Mutating a minibinder against a response regulator receiver domain

The target is a response regulator receiver domain-containing protein from Acetobacteraceae.

Target sequence: MTGAEESCDVVVLEDDELVRDVLTDIIEDEGFAVCPAATADDALAQLDAHRCCSLLLTDIDLGPGPDGFETARVAQERHPALPVIYLTGRPGHANDRRFGPKERFLAKPFRTRELIDAMRSLGVVPQGA

Starting binder: DPEFEKFETAFNISLANENLRLQIKVLKKLYEGAVKKGKYFKEFKKLLDRFEKAAKELKKRSQ

Here is the predicted structure of the unmutated complex.
Amino acid sequence: MTGAEESCDVVVLEDDELVRDVLTDIIEDEGFAVCPAATADDALAQLDAHRCCSLLLTDIDLGPGPDGFETARVAQERHPALPVIYLTGRPGHANDRRFGPKERFLAKPFRTRELIDAMRSLGVVPQGA
Amino acid sequence: DPEFEKFETAFNISLANENLRLQIKVLKKLYEGAVKKGKYFKEFKKLLDRFEKAAKELKKRSQ
Repeated sequence: MTGAEESCDVVVLEDDELVRDVLTDIIEDEGFAVCPAATADDALAQLDAHRCCSLLLTDIDLGPGPDGFETARVAQERHPALPVIYLTGRPGHANDRRFGPKERFLAKPFRTRELIDAMRSLGVVPQGA
Repeated sequence: DPEFEKFETAFNISLANENLRLQIKVLKKLYEGAVKKGKYFKEFKKLLDRFEKAAKELKKRSQ
């Protein structure tokens, strides 16, 4: 997909196809344009290609390679205004890390309201709204 | 079982978000894998029971 075709509000980084599809559908149902990514490298490429993207949503545990924390660090180095929401199945990840003002955490499973509230708190809204 | 854990994770997210379409998607994938491989029948029934409860609650609230 070339960067000339679609807007992207949210890059969703999740290594499991089924979980990624579920996340994408939930977020698209709320009016956001989603760019799904299976790997850290793909997520970073998507963010570079879609400069209007306003959020990285990433699982912390991504299998082999960089985890969600490392991916977000690189993403925010390249895009300093980019907020990040981390998805965690292990609440201890949140306890071990100092939160920046552009970072939020959500425990899996989360409700749509919790996700939308986190996004609103970061100033993230659908661009077509 | 790592394979089932991925199905359960996807299902739990879809359940928490009251998204029946996604719950059905997860159930269909589990059914295809489990029935063709001869395993996960108990797990499929467990998720199906949870789906039926969630669907009943959503129908009640939409009336």

All structures and outcomes here are computed predictions, not laboratory measurements.

The first trial mutates the starting binder, our initial reference, changing alanine 16 to serine and asparagine 19 to histidine. The result is a predicted loss. Ala16 grazes the target's Pro109, Phe110 and Arg111, while Asn19 brushes target Asp29. The variant cannot be placed reliably, so its new contacts are unknown, and these light original ones do not explain the loss.

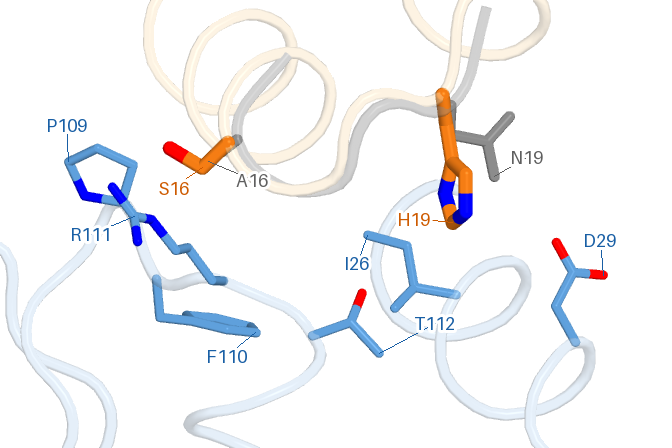
Alanine 16 to serine and asparagine 19 to histidine near target Asp29 and Pro109 to Thr112, with old side chains gray, new ones orange and target residues blue. Only one of the repeated predictions is pictured each time, with dashes for its possible hydrogen bonds; the text follows the consensus of the predictions, so the two can differ.

Trial 2 changes alanine 10 to leucine, asparagine 12 to histidine, alanine 16 to lysine and arginine 21 to leucine. The predicted effect is negative. In the reference, Ala10 rests against target Leu18 and Val19, Asn12 against target Pro109, and Arg21 forms salt bridges with target Asp25 and Asp29. The variant's position is uncertain, but leucine cannot pair with those acids, which may be one cost.

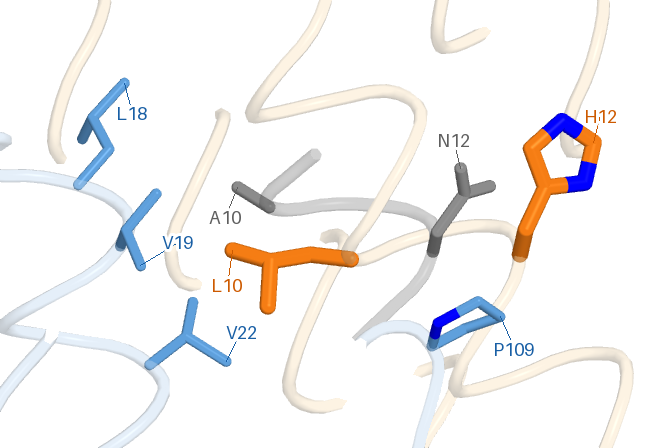
Alanine 10 to leucine and asparagine 12 to histidine, with target Leu18, Val19, Val22 and Pro109.

Trial 3, with phenylalanine 7 to glutamine, alanine 10 to valine, alanine 16 to isoleucine and leucine 22 to phenylalanine, gives a predicted loss. Phe7 normally covers target Leu18, and Leu22 meets target Asp25 and Ile26. No dependable arrangement emerges. Glutamine may be too polar for its site, or the three larger side chains may crowd the interface.

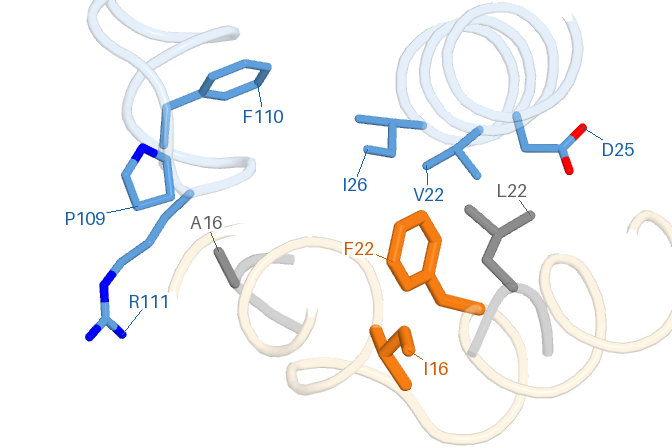
Leucine 22 to phenylalanine and alanine 16 to isoleucine, with target Asp25, Ile26 and Pro109 to Arg111.

In trial 4, serine 14 to proline, asparagine 17 to glutamine and arginine 21 to methionine have a negative predicted effect. The reference's Asn17 hydrogen-bonds to the backbone of target Phe110 and Thr112. The variant is not reliably placed. Glutamine retains an amide, so likelier suspects are proline, which disrupts helices, and the missing charge at binder position 21.

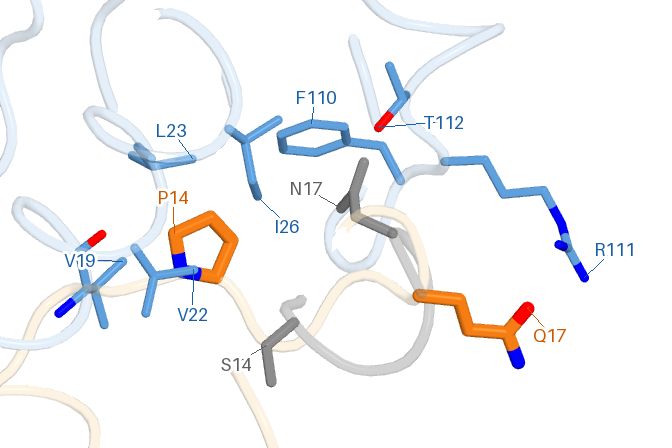
Asparagine 17 to glutamine and serine 14 to proline, overlaid on the reference pose, with target Val22, Ile26 and Phe110 to Thr112.

Trial 5 takes lysine 6 to histidine, asparagine 17 to aspartate and arginine 21 to asparagine, for a predicted loss. Lys6 lies against target Asp16 in the reference; the variant's contacts are unresolved. Trading away positive charges and adding a negative one probably suits this acidic surface poorly. Aspartate also lacks the amide's hydrogen-bond donor.

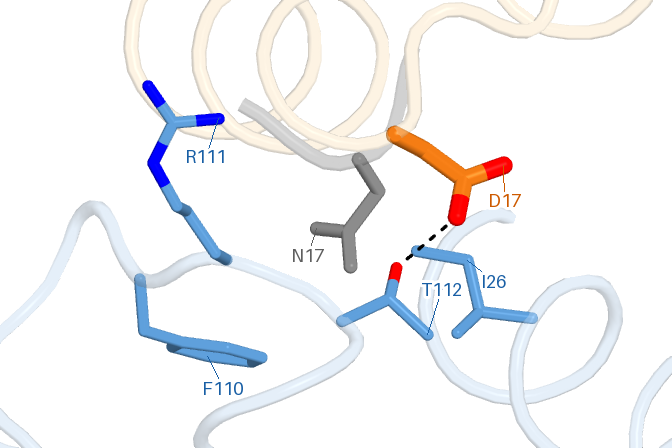
Asparagine 17 to aspartate, with target Ile26, Phe110, Arg111 and Thr112.

Trial 6 combines alanine 10 to leucine with alanine 16 to valine. Its predicted effect is negative, and its docking is uncertain. Both replacements are hydrophobic but larger, suggesting limited room beside target Leu18 and Val19, beside the target's Pro109 loop, or both.

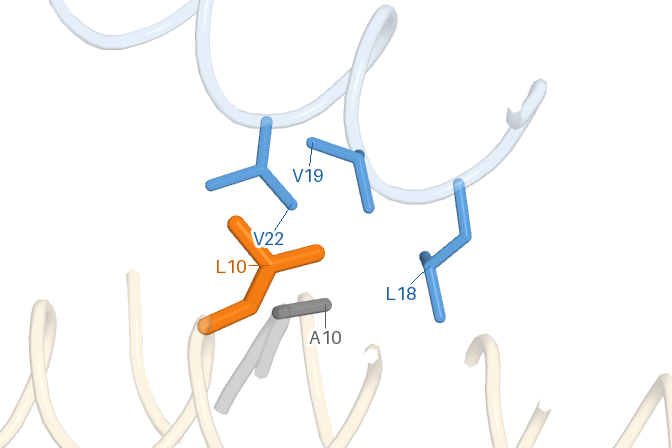
Alanine 10 to leucine, with target Leu18, Val19 and Val22.

Glutamate 18 to histidine and leucine 22 to glutamate make up trial 7, a predicted loss. Glu18 has no lasting contact with the target, whereas Leu22 sits against target Asp25 and Ile26. Although the variant cannot be positioned with confidence, a glutamate there would plausibly repel the aspartate and cover the isoleucine poorly.

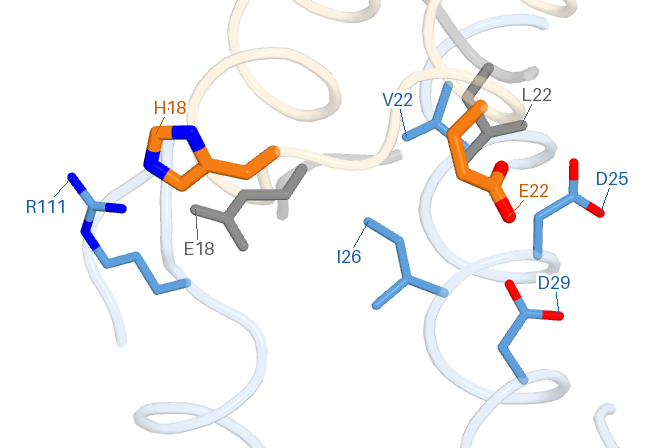
Leucine 22 to glutamate and glutamate 18 to histidine, with target Asp25, Ile26, Asp29 and Arg111.

Trial 8 changes isoleucine 13 to leucine and lysine 25 to phenylalanine, producing a predicted gain. Leu13 keeps the isoleucine's contacts with target Val22 and Pro109 and also reaches target Leu23 and Phe110. Leucine branches farther from the backbone, which may fit this hydrophobic patch better. Lys25 only skims target Asp21 and Asp25, whereas Phe25 settles against target Leu18. Either mutation could be responsible, and both enter the new reference.

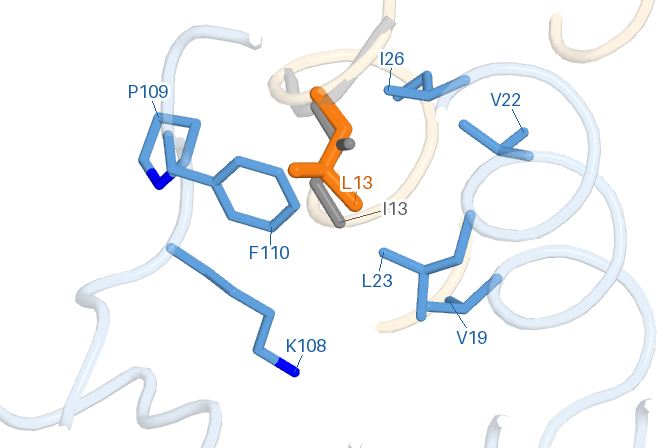
Isoleucine 13 to leucine, with target Val22, Leu23, Pro109 and Phe110.

For trial 9, lysine 6 to tyrosine and leucine 22 to serine, the predicted effect is negative. In the current reference, Lys6 forms a salt bridge with target Asp15, and Leu22 touches target Val22 and Asp25. The variant has no trustworthy placement, perhaps because tyrosine lacks the charge and serine the nonpolar bulk.

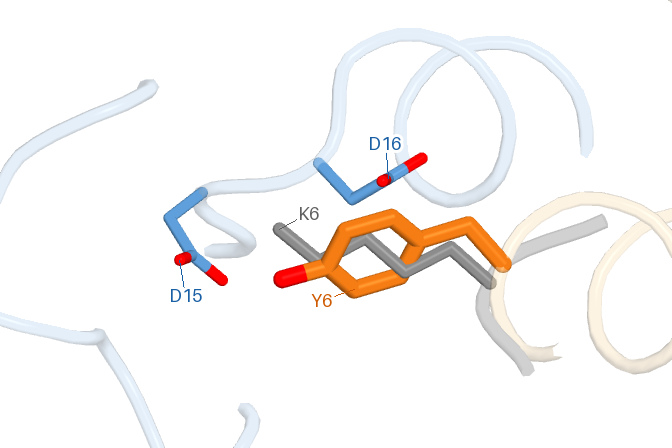
Lysine 6 to tyrosine, with target Asp15 and Asp16.

Trial 10 introduces lysine 6 to leucine, phenylalanine 7 to tyrosine and serine 14 to valine. The predicted loss is large, and the new contacts cannot be read. Leucine gives up the pairing with target Asp15, while tyrosine adds a hydroxyl to the ring that covers target Leu18. Either may matter, as may valine, although Ser14 makes no persistent contact.

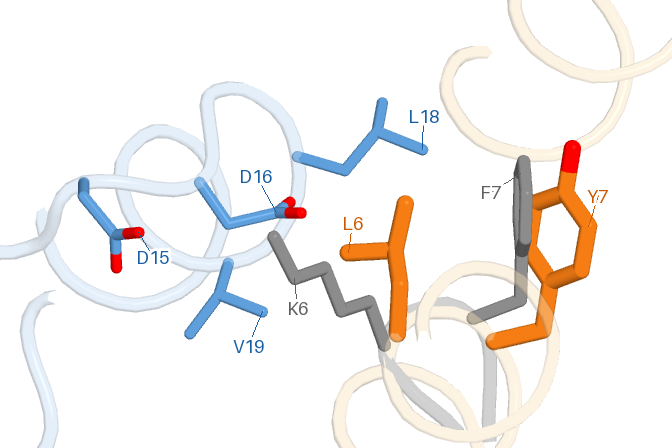
Lysine 6 to leucine and phenylalanine 7 to tyrosine, with target Asp15, Asp16, Leu18 and Val19.

With leucine 13 to methionine and arginine 21 to asparagine, trial 11 has a strongly negative predicted effect. The variant's location is unclear. Flexible methionine may fill the patch around target Leu23 and Phe110 less snugly, and neutral asparagine cannot form the salt bridges to target Asp25 and Asp29.

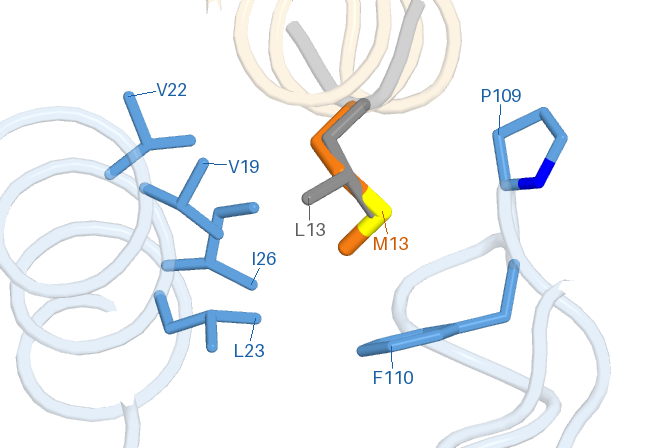
Leucine 13 to methionine, with target Val22, Leu23, Pro109 and Phe110.

Trial 12 changes lysine 6 to arginine, threonine 9 to tryptophan, asparagine 19 to glutamine and arginine 21 to glutamine. A large predicted loss follows, with no credible docking. Thr9 lies against target Val19 and Lys108, where tryptophan may be too bulky. Binder position 6 stays positive, but position 21 again loses its charge.

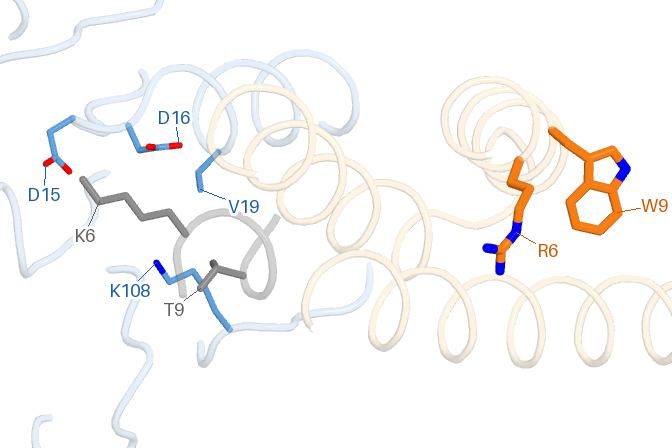
Lysine 6 to arginine and threonine 9 to tryptophan, overlaid on the reference pose, with target Asp15, Asp16, Val19 and Lys108.

In trial 13, leucine 13 to serine, asparagine 19 to leucine and valine 26 to alanine bring a large predicted loss. Leu13 fills the target's hydrophobic patch in the reference, and Val26 leans on target Leu18. The variant's contacts are unknown, but shrinking both side chains probably leaves nonpolar surface uncovered.

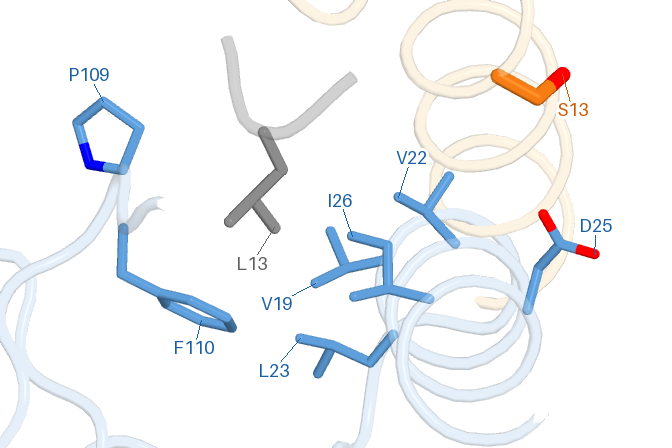
Leucine 13 to serine, overlaid on the reference pose, with target Val22, Leu23, Pro109 and Phe110.

Trial 14 pairs threonine 9 to glutamate with glycine 33 to valine, and the predicted gain is large. Glu9 preserves the threonine's contacts with target Val19 and Lys108 and adds a salt bridge to that lysine. This apparently outweighs its closeness to the like-charged target Glu14 and Asp59. Val33 stays off the target but might steady the binder's second helix, so the credit cannot be divided. This variant becomes the reference.

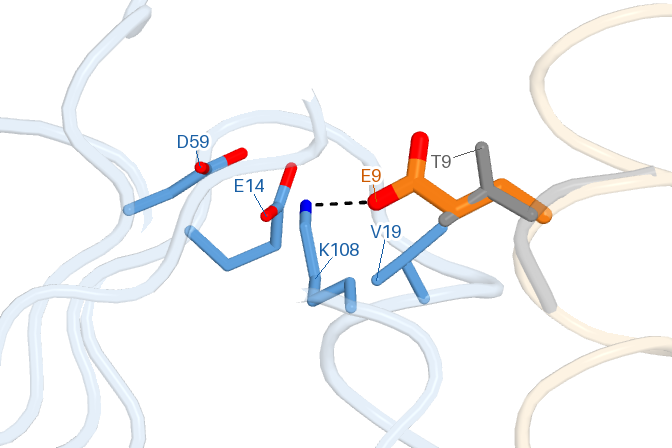
Threonine 9 to glutamate, with target Glu14, Val19, Asp59 and Lys108.

Trial 15 applies leucine 13 to isoleucine, lysine 28 to isoleucine, phenylalanine 44 to leucine and lysine 46 to glutamate. The predicted effect is negative. Ile13 still meets target Val22, Pro109 and Phe110 but no longer reaches target Leu23. This mirrors trial 8 and supports a preference for leucine, though the other mutations, all outside the interface, may contribute.

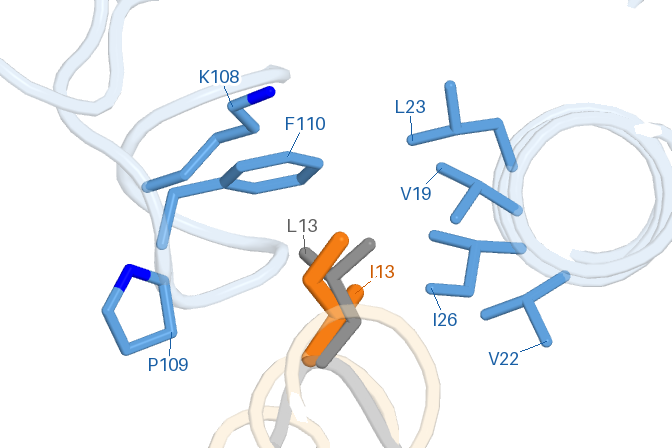
Leucine 13 to isoleucine, with target Val22, Leu23, Pro109 and Phe110.

Lysine 53 to glutamate and alanine 54 to threonine, in trial 16, yield a predicted loss. Both lie in the binder's third helix and make no sustained target contact before or after, so contacts offer no explanation. Threonine's weaker helix preference is one possibility.

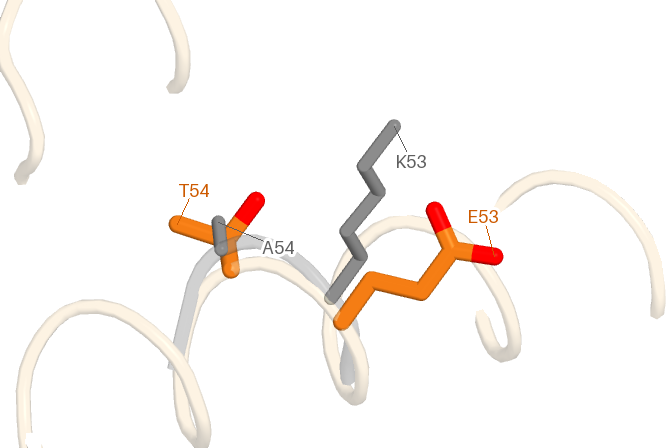
Lysine 53 to glutamate and alanine 54 to threonine, with no target residue near enough to draw.

Trial 17 changes glutamate 5 to aspartate, asparagine 17 to glutamine and alanine 34 to serine, with a positive predicted effect. Gln17 keeps the hydrogen bonds to target Phe110 and Thr112, while its packing shifts from target Arg111 and Thr112 to Ile26. Binder Leu13 loses touch with target Val22, and the other two mutated sites stay clear of the target. The longer amide may fit better, but it is not tested alone. All three mutations pass into the reference.

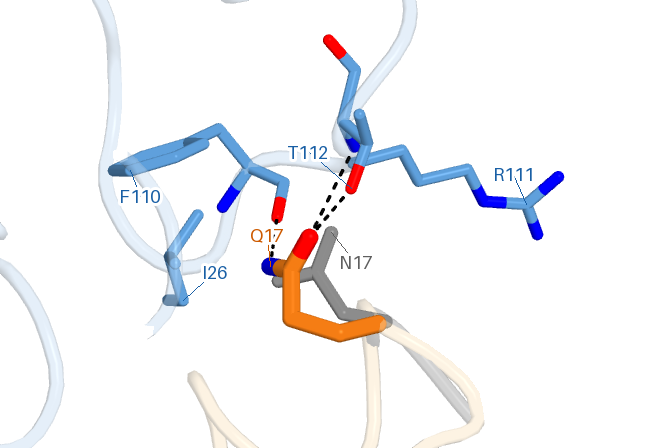
Asparagine 17 to glutamine, with target Ile26, Phe110, Arg111 and Thr112.

Trial 18 combines serine 14 to alanine, phenylalanine 44 to leucine, lysine 45 to glutamate and lysine 53 to glutamate. It is a predicted gain. Ala14, like the serine, just grazes target Val22, and the rest lie away from the interface. However, binder Leu13 regains target Val22 and binder Leu22 picks up target Ile26, suggesting an indirect adjustment, perhaps helped by alanine's helix preference. Leu44 and Glu53 also appear in earlier losing variants, so a group's outcome need not describe each member. All four are kept.

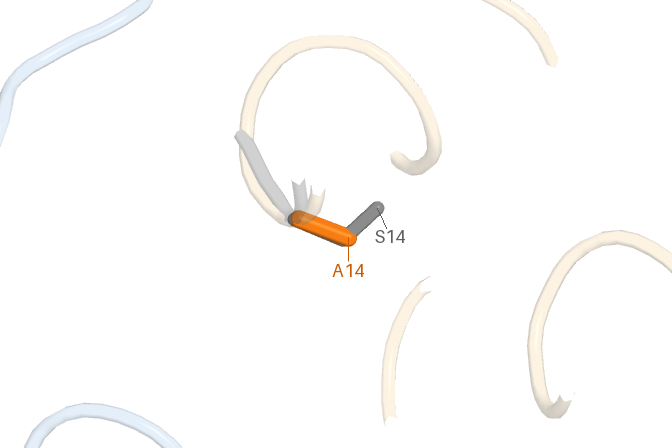
Serine 14 to alanine, with no target residue near enough to draw.

The best design carries the mutations of trials 8, 14, 17 and 18. It shows a large predicted gain over the start and a confidently modelled interface.

Final binder: DPEFDKFEEAFNLALAQENLRLQIFVLKKLYEVSVKKGKYFKELEKLLDRFEEAAKELKKRSQ

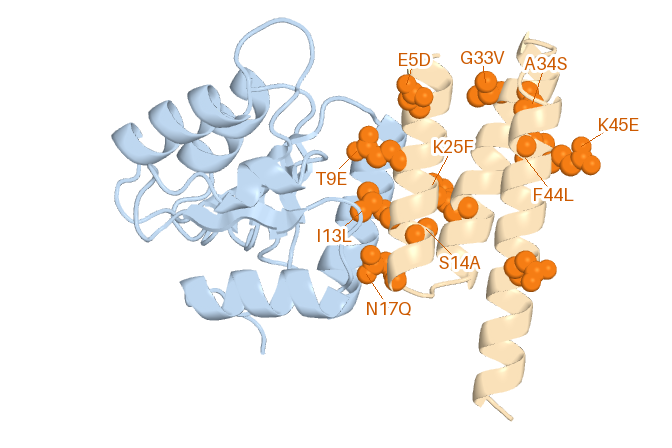
The final complex, with the target pale blue, the binder pale orange and side chains that differ from the start as orange spheres.

The predictions favor a hydrophobic center bordered by matched polar groups. On the binder, leucine at 13 fills the patch formed by target Val22, Leu23, Pro109 and Phe110. Binder Phe7, Ala10, Phe25, Val26 and Lys29 surround target Leu18, and binder Leu22 covers target Val22 and Ile26. An amide at binder position 17, glutamine in the best design, hydrogen-bonds to the backbone of target Phe110 and Thr112. Favored charges are binder Glu9 facing target Lys108, binder Arg21 facing target Asp25 and Asp29, and binder Lys6 beside the target's acidic stretch from Glu14 to Asp16.

With the caution that every trial combines mutations, the predictions argue against neutralizing binder positions 6 or 21, enlarging the alanines at 10 and 16, putting polar side chains at 13 or 22, and placing proline within the first helix.